Side-chain changes in a minibinder for a YugN-like protein

The target was a YugN-like family protein from an unclassified Bacillus, possibly a single domain of it. Its site was a surface of strands and adjoining loops, faced mainly by helices 2 and 3 of a 93-residue minibinder. All structures were computed, and effects on binding were judged from a model's rating of the interface, without measurement.

Target sequence: MKFESYGFNQLTAELNRLDDVMNSHGLVRAEQWDYERVNYDRKFELQEGVFYLRVQGYSVEGDVGSHKAVIKLLVPLLGKHYYPHGLEYGEGEHFPASLIKQCEKTLAAVKAELDEFNGL

Starting binder: GRVEEAKRILRRLAEILMRDKEASRELHRLAKASGYTKFLDFVMQAIAESEFVGDPGNVSGFSEKDLEEFLEEYKKMMEFPKARKFIERILNQ

A model of the two together, with the target as the first chain:
């Protein structure tokens, strides 16, 4: 599932602020050395299966190793984990309605907090 | 048609740049220098979605309208000689 209506593809944030806001909503940045990209995941372990909310971004200013890197966010994704390493999203996938609502609330809160830091 | 051309180009860019970090860094540098962040948005989104499903060059999440817009941004990017030379090299490797 793609969350295209939440304005994330219009958001930029300084990496320090982005980490703080994302972590406060259970979105954990992946440990990877990459000078251009960041990846935030929130895992949901439900009776229906294991799901991930993923928000990725890339640097538009500075390197990811810098505390002052400015990150532009991409469209968030929600996927169901299928063994061994596949996440699936799209029109054929069904997600619990409560999970979708929780993800929408999380993304709206993240956007509002990032907008506040950016003086909006 | 144009949609098939756009899909082929975006798929190929995502396949290559998902695996080649040096090429990805150079594309970022070129796109930032020319101010074509919309082009880079399409490419980075395609890489993110391909990584998400574990299928290199997966562009199934892009509508025909998205692919047409990508093709227009690609053509703008290709108007810059350094970007054109780089992109042609990586697409034709």
């Amino acid at each position: 599932m793609k969350f295209e209506s939440y304005g994330f593809n219009q958001l930029t944030a300084e990496l320090n602020r982005l980490d703080d806001v994302m972590n406060s909503h259970g979105l954990v940045r992946a440990e990877q050395w990459d000078y251009e990209r960041v990846n935030y995941d929130r895992k949901f372990e439900l009776q229906e299966g294991v799901f991930y909310l993923r928000v990725q971004g890339y640097s538009v200013e500075g390197d990811v190793g810098s505390h002052k890197a400015v990150i532009k966010l991409l469209v968030p994704l929600l996927g169901k984990h299928y063994y061994p390493h596949g996440l699936e999203y799209g029109e054929g996938e069904h997600f619990p309605a409560s999970l979708i609502k929780q993800c929408e609330k999380t993304l709206a809160a993240v956007k509002a907090e990032l907008d506040e830091f950016n003086g909006l | 048609g144009r949609v098939e051309e756009a899909k082929r180009i975006l798929r190929r860019l995502a396949e290559i740049l998902m695996r080649d970090k040096e090429a990805s860094r150079e594309l970022h540098r070129l796109a930032k220098a020319s101010g074509y962040t919309k082009f880079l948005d399409f490419v980075m989104q395609a890489i993110a979605e391909s990584e998400f499903v574990g299928d290199p060059g997966n562009v199934s999440g892009f509508s025909e309208k998205d692919l047409e817009e990508f093709l227009e941004e690609y053509k703008k990017m290709m108007e810059f000689p350094k970007a054109r030379k780089f992109i042609e090299r990586i697409l034709n490797q």

Each mutant was made from the best design so far, called the incumbent, and compared with it. Changes were always in the binder and came in pairs, so explanations are inferences and rarely single out one residue.

The first mutant combined D41->L and Q45->E, and predicted binding was greatly reduced. Binder D41 had made a hydrogen bond to target Y58 and a salt bridge to target K72; leucine could make neither and only grazed them. E45 kept the glutamine's bond to the backbone of target V75, making the lost aspartate the likelier cause.

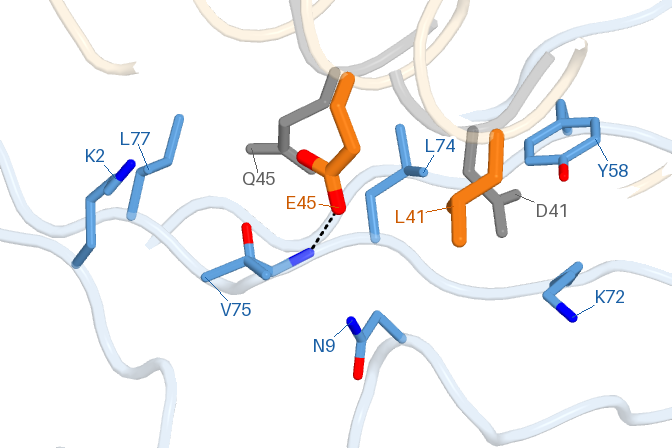
Q45->E and D41->L near target Y58, K72 and V75, with old side chains gray, new ones orange and target residues blue. Here and below, any dashes link polar atoms that lie close in one sampled model; a bond that most other predictions lack is treated as absent in the text.

With Q45->Y and E49->W, the predicted effect was negative. Y45 lay against target L74 but gave up the bond to V75. W49 still packed on target K2, L77 and Y89, without the glutamate's salt bridge to K2 or hydrogen bond to Y89. Aromatic bulk apparently could not replace these polar links.

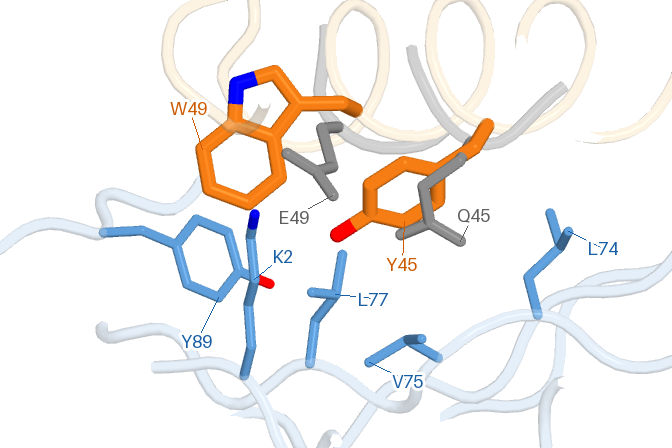
E49->W and Q45->Y beside target K2, L74, V75 and Y89.

E51->Y with F52->I was predicted to be severely damaging. Binder E51 had paired with target R37, while F52 had nestled among target R54, L77, L78, G79, L87 and Y89. The mutant could not be placed reliably, so its contacts were unknown, though losing both a charge and a broad ring was a plausible cause.

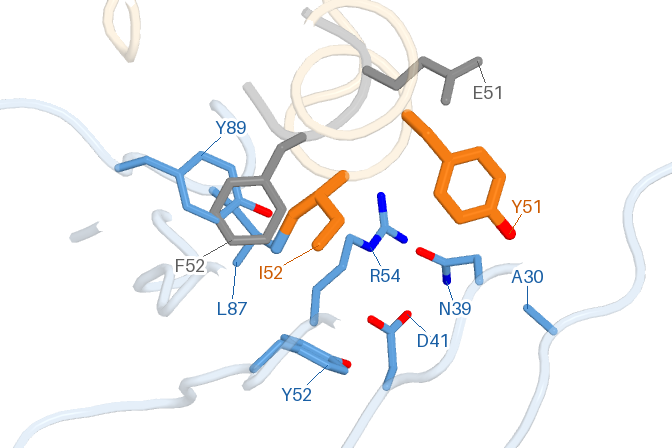
F52->I and E51->Y with target Y52, R54, L87 and Y89.

Predicted affinity decreased sharply for A48->D with F52->T. Binder A48 had rested on target Q56, close to hydrophobic residues where a carboxylate might be poorly accommodated, and the ring at 52 was again gone. The modelled placement was too uncertain to distinguish these explanations.

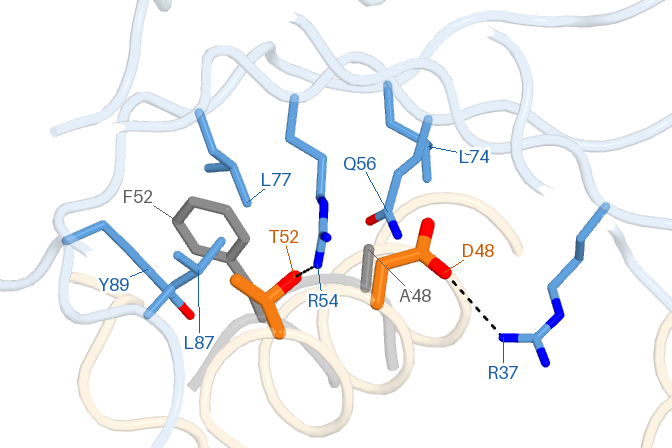
F52->T and A48->D with target R54, Q56, L77 and Y89.

The mutant carrying K21->R and A48->I was inferior by the score. Binder K21 had formed a salt bridge with target D34, which arginine hardly reached. I48 added target L74 to its contact with Q56, but the extra packing either did not help or was outweighed.

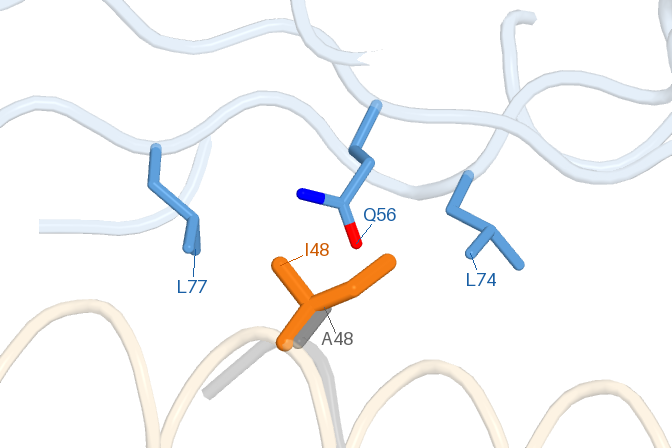
A48->I beside target Q56, L74 and L77.

Q45->M and F52->T together had a strongly negative predicted effect. M45 spread over target L74, V75 and L77 but lost the backbone hydrogen bond. T52 hydrogen-bonded to target R54 and, through its main chain, to L87, yet no longer reached L78 or G79. A small polar residue seemed a poor filling for this largely hydrophobic pocket.

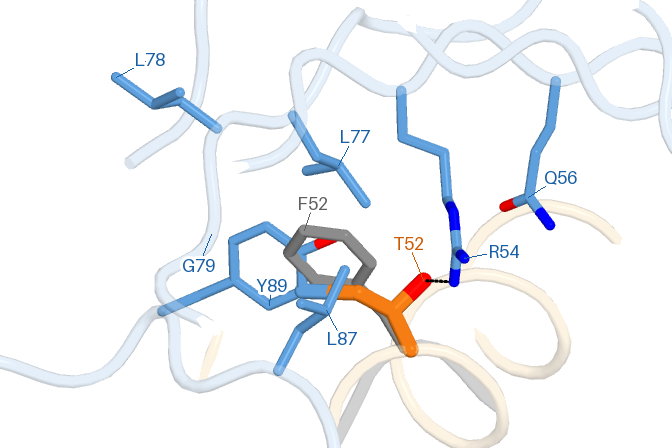
F52->T among target R54, L77, L78, G79, L87 and Y89.

For S24->K with K32->R, predicted binding was improved. Binder S24 had made no lasting contact, whereas the longer lysine formed a salt bridge with target D34, despite lying against the positive R37. K32 had bonded to the backbone of target S59 and touched V60. Arginine, with more hydrogen-bond donors, bonded to S59 and the G62 backbone and packed on V60 and E61. Binder H28 also gained bonds to S59. This mutant became the incumbent.

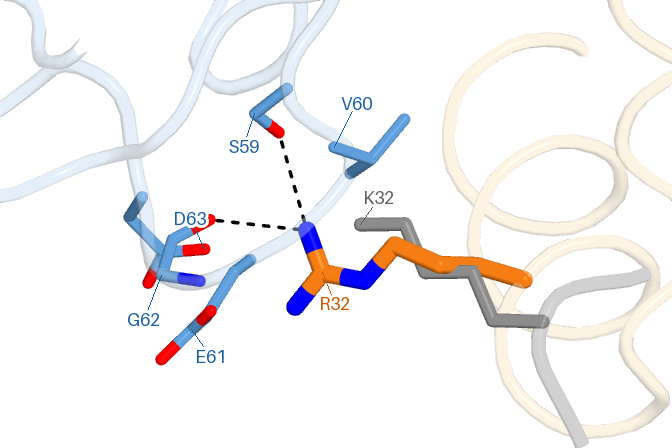
K32->R beside target S59, V60, E61 and G62.

V53->S with K82->E was predicted to be advantageous. Serine lay against target Y89 as valine had, and binder position 82, in helix 5, made no steady contact in either form. Elsewhere, binder K21 met target W33 and binder E51 bonded to target Q56, so the benefit may have been indirect. Both changes were carried forward.

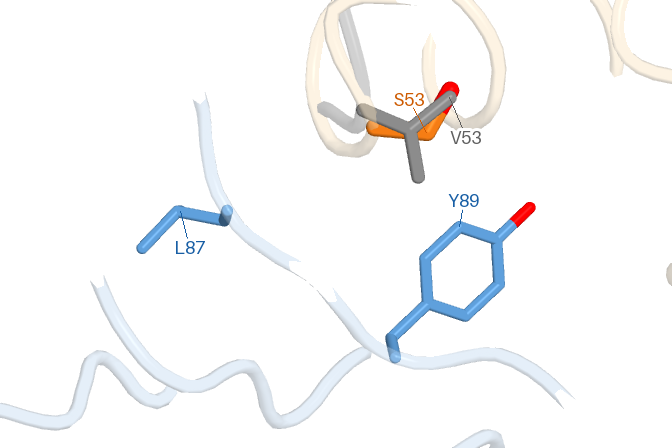
V53->S beside target L87 and Y89.

Predicted affinity increased with E73->A and F86->L. Neither position, in binder helices 4 and 5 respectively, held a contact with the target before or after. Binder K24 gained a salt bridge to target E36 and R32 a bond to the target S59 backbone, but the contacts did not show why. This became the new incumbent.

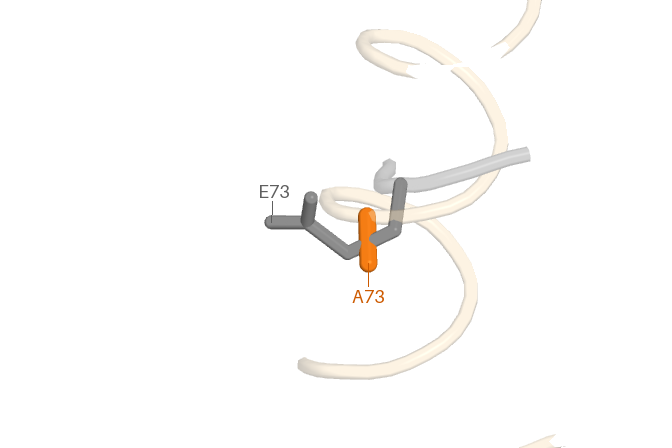
E73->A, with no target residue close enough to be drawn.

L40->I with E51->L proved far inferior by the score. Binder L40 had packed on target Y58, which isoleucine, branching nearer the backbone, only brushed. L51 could not keep the salt bridge to target R37, and binder H28 lost its bonds to target S59. Both shape and charge probably mattered.

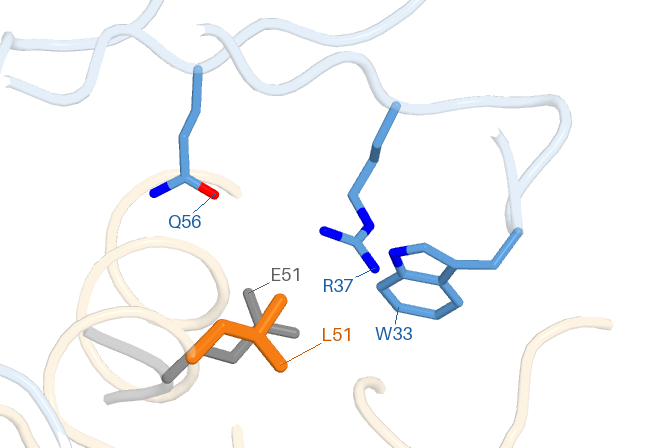
E51->L near target W33, R37 and Q56.

The predicted effect of R32->K with A48->P was heavily negative. K32 still touched target V60 but lost the arginine's bonds to S59 and G62. Where alanine had skimmed the surface, P48 made a backbone hydrogen bond to target R37 as the binder shifted, and binder Q45 no longer packed on target V75. Proline may have distorted helix 3.

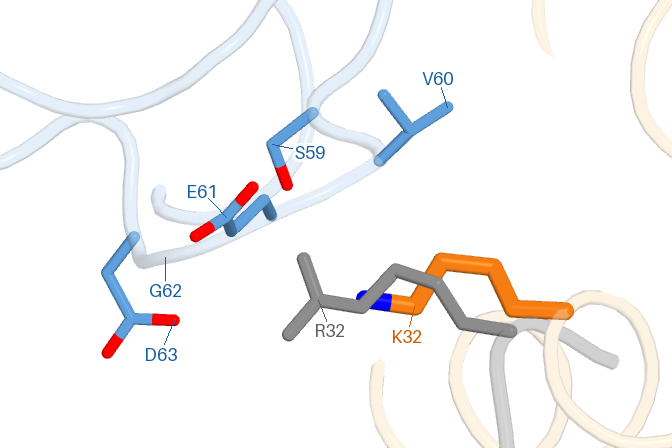
R32->K beside target S59, V60 and G62.

When H28->F was paired with E49->A, predicted binding was much reduced. F28 packed on target E36, Y58 and S59, but its ring lacked the nitrogens with which histidine had bonded to S59. A49 retained only a contact with target Y89. Binder D66 picked up a salt bridge to target K2, evidently without making up for the one lost from E49.

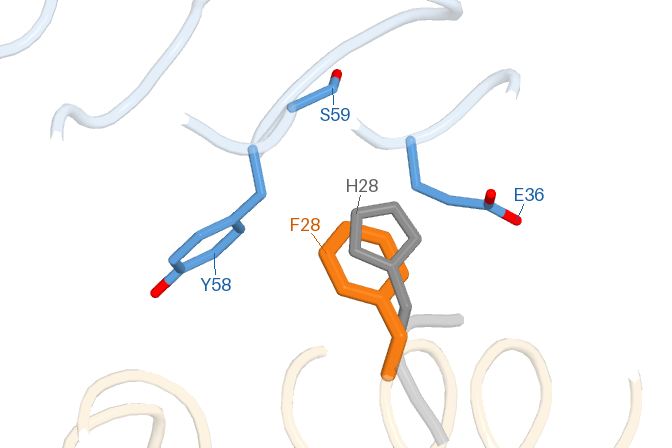
H28->F beside target E36, Y58 and S59.

L40->A and F52->Y were predicted to be highly damaging together. Alanine was too short to cover target Y58. Tyrosine kept much of the phenylalanine's packing but lost target L78 and G79. Its hydroxyl may have fitted the pocket badly, although the loss at 40 could also explain the result.

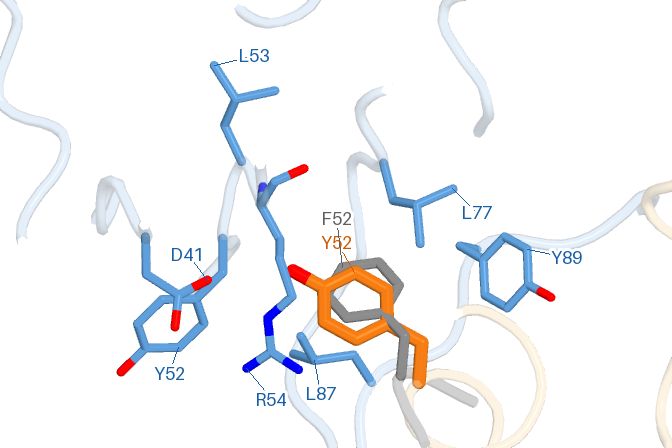
F52->Y among target R54, L77, L87 and Y89.

Q45->R with E49->P brought a large decrease in predicted affinity. R45 lost the bond to target V75 and placed a positive charge near target K2, whose glutamate partner was now gone. The binder moved, and P49 met target N39 and R54 instead of K2, L77 and Y89. Repulsion and a disturbed helix were both plausible causes.

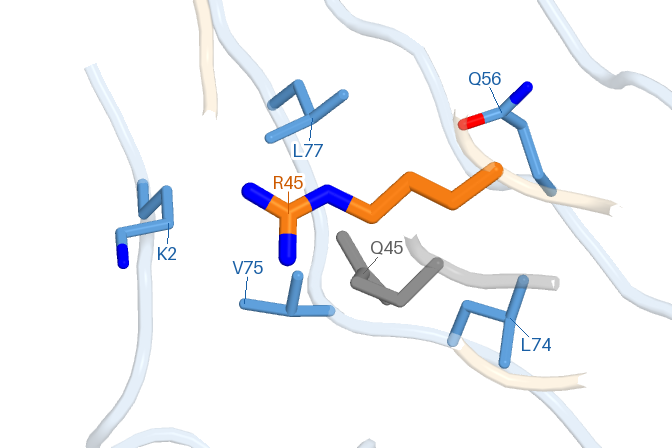
Q45->R near target K2, Q56 and V75.

For Q45->E with E49->A, predicted binding was greatly reduced. E45 took over the salt bridge to target K2 but left V75, while A49 touched only target Y89. Moving the negative charge one helical turn thus preserved an ion pair while sacrificing the surrounding hydrogen bonds and packing, which probably accounted for the drop.

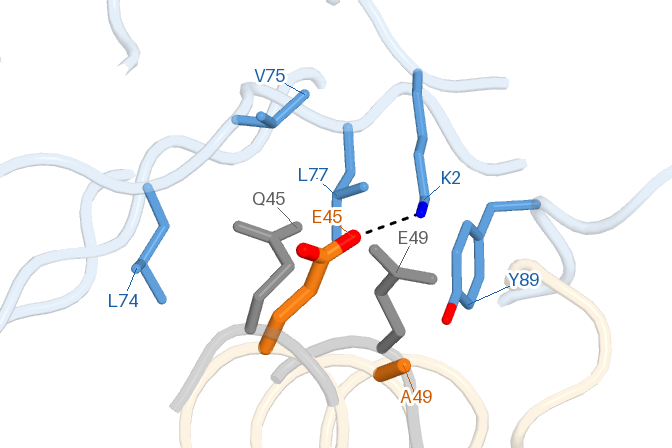
Q45->E and E49->A near target K2, V75, L77 and Y89.

The combination of H28->F and E49->M was markedly inferior by the score. M49 kept packing on target L77 and Y89, with a backbone hydrogen bond to Y89, but lost K2. F28 again could not bond to target S59, and binder R32 lost bonds to target S59 and G62. Hydrophobic contact alone seemed insufficient at these sites.

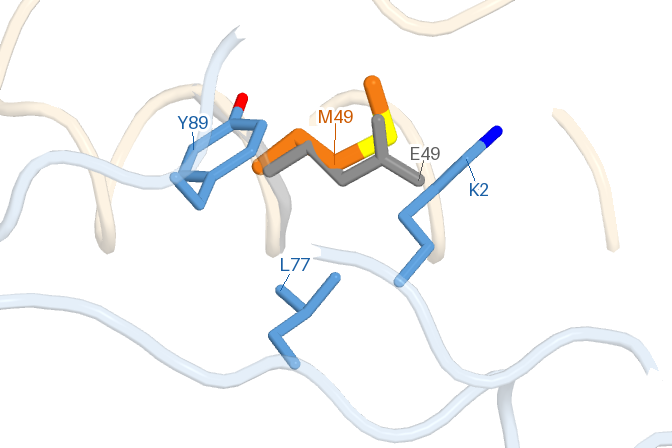
E49->M beside target K2, L77 and Y89.

K24->S with Q45->E had a strongly negative predicted effect. Returning to serine removed the salt bridges to target D34 and E36, and binder H28 let go of target S59. E45 still bonded to the target V75 backbone, packing now on L74. This suggested that the lysine mattered, although every mutant containing E45 had fared badly.

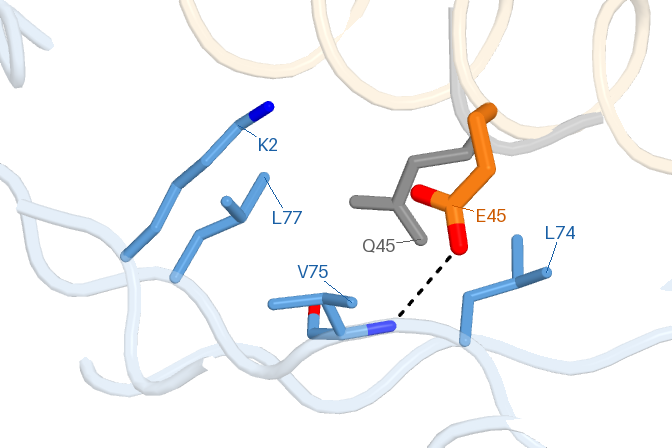
Q45->E near target K2, L74 and V75.

Predicted affinity decreased steeply with L40->P and F62->I. P40 lost the leucine's contact with target Y58, while binder position 62, in a loop, had no steady contact either way. Binder H28 also lost its packing on target E36, so proline in helix 3 may have unsettled the neighboring helix.

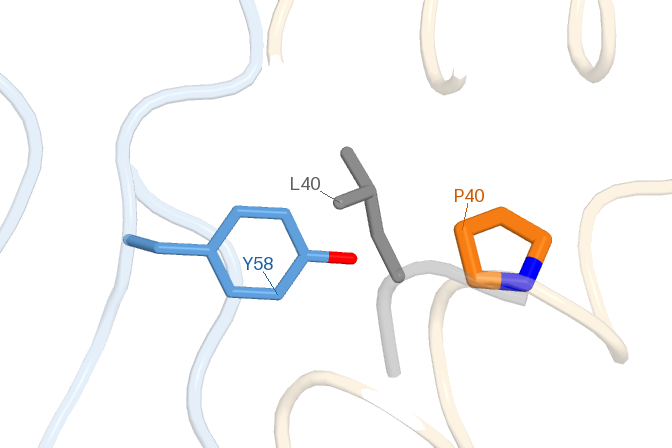
L40->P near target Y58.

R32->F with G61->Y was predicted to be very damaging. F32 stayed on target V60 but could not donate the arginine's hydrogen bonds to S59 and G62. Binder Y61 kept the glycine's backbone bond to target K2 and added packing on target Y89 and G90. That gain apparently did not offset the polar losses or the possible cost of replacing a flexible loop glycine.

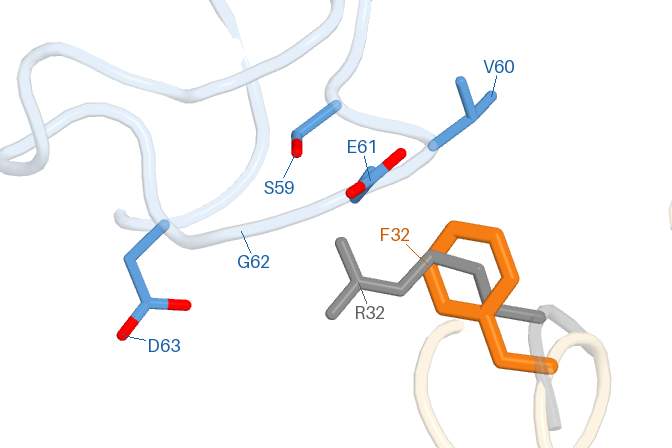
R32->F beside target S59, V60 and G62.

The best design overall therefore carried S24->K, K32->R, V53->S, K82->E, E73->A and F86->L. It was far superior to the start by the score, and its interface was predicted with confidence.

Final binder: GRVEEAKRILRRLAEILMRDKEAKRELHRLARASGYTKFLDFVMQAIAESEFSGDPGNVSGFSEKDLEEFLEAYKKMMEFPEARKLIERILNQ

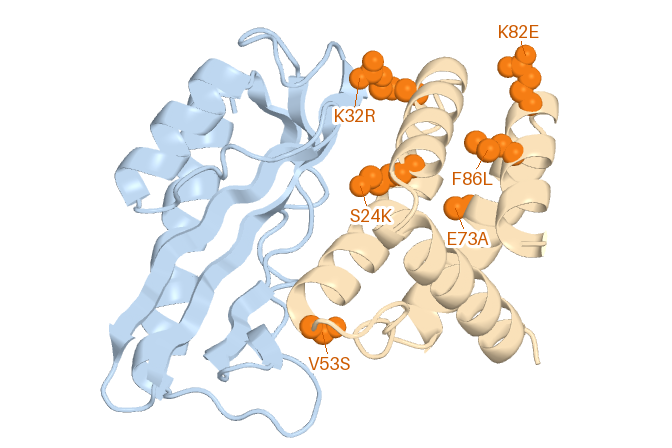
The whole final complex, with the target pale blue, the binder pale orange and side chains that differ from the start as orange spheres.

Within the limits of paired changes, the predictions favored a hydrophobic core on helix 3: phenylalanine at 52 in the pocket around target L77, L87 and Y89, leucine at 40 on target Y58, and a small alanine at 48. Binder M44 also packed there but was never varied. Around this core they favored acids facing the target's basic residues, with binder D41 on K72, E49 on K2 and E51 on R37, plus a neutral glutamine at 45 bonding to the target V75 backbone.

On helix 2, the predictions favored lysine at 24 for target D34 and E36, histidine at 28 for target S59, and arginine at 32 for target S59 and G62. They disfavored prolines in helix 3, replacing the phenylalanine at 52, and trading salt bridges or hydrogen bonds for hydrophobic bulk.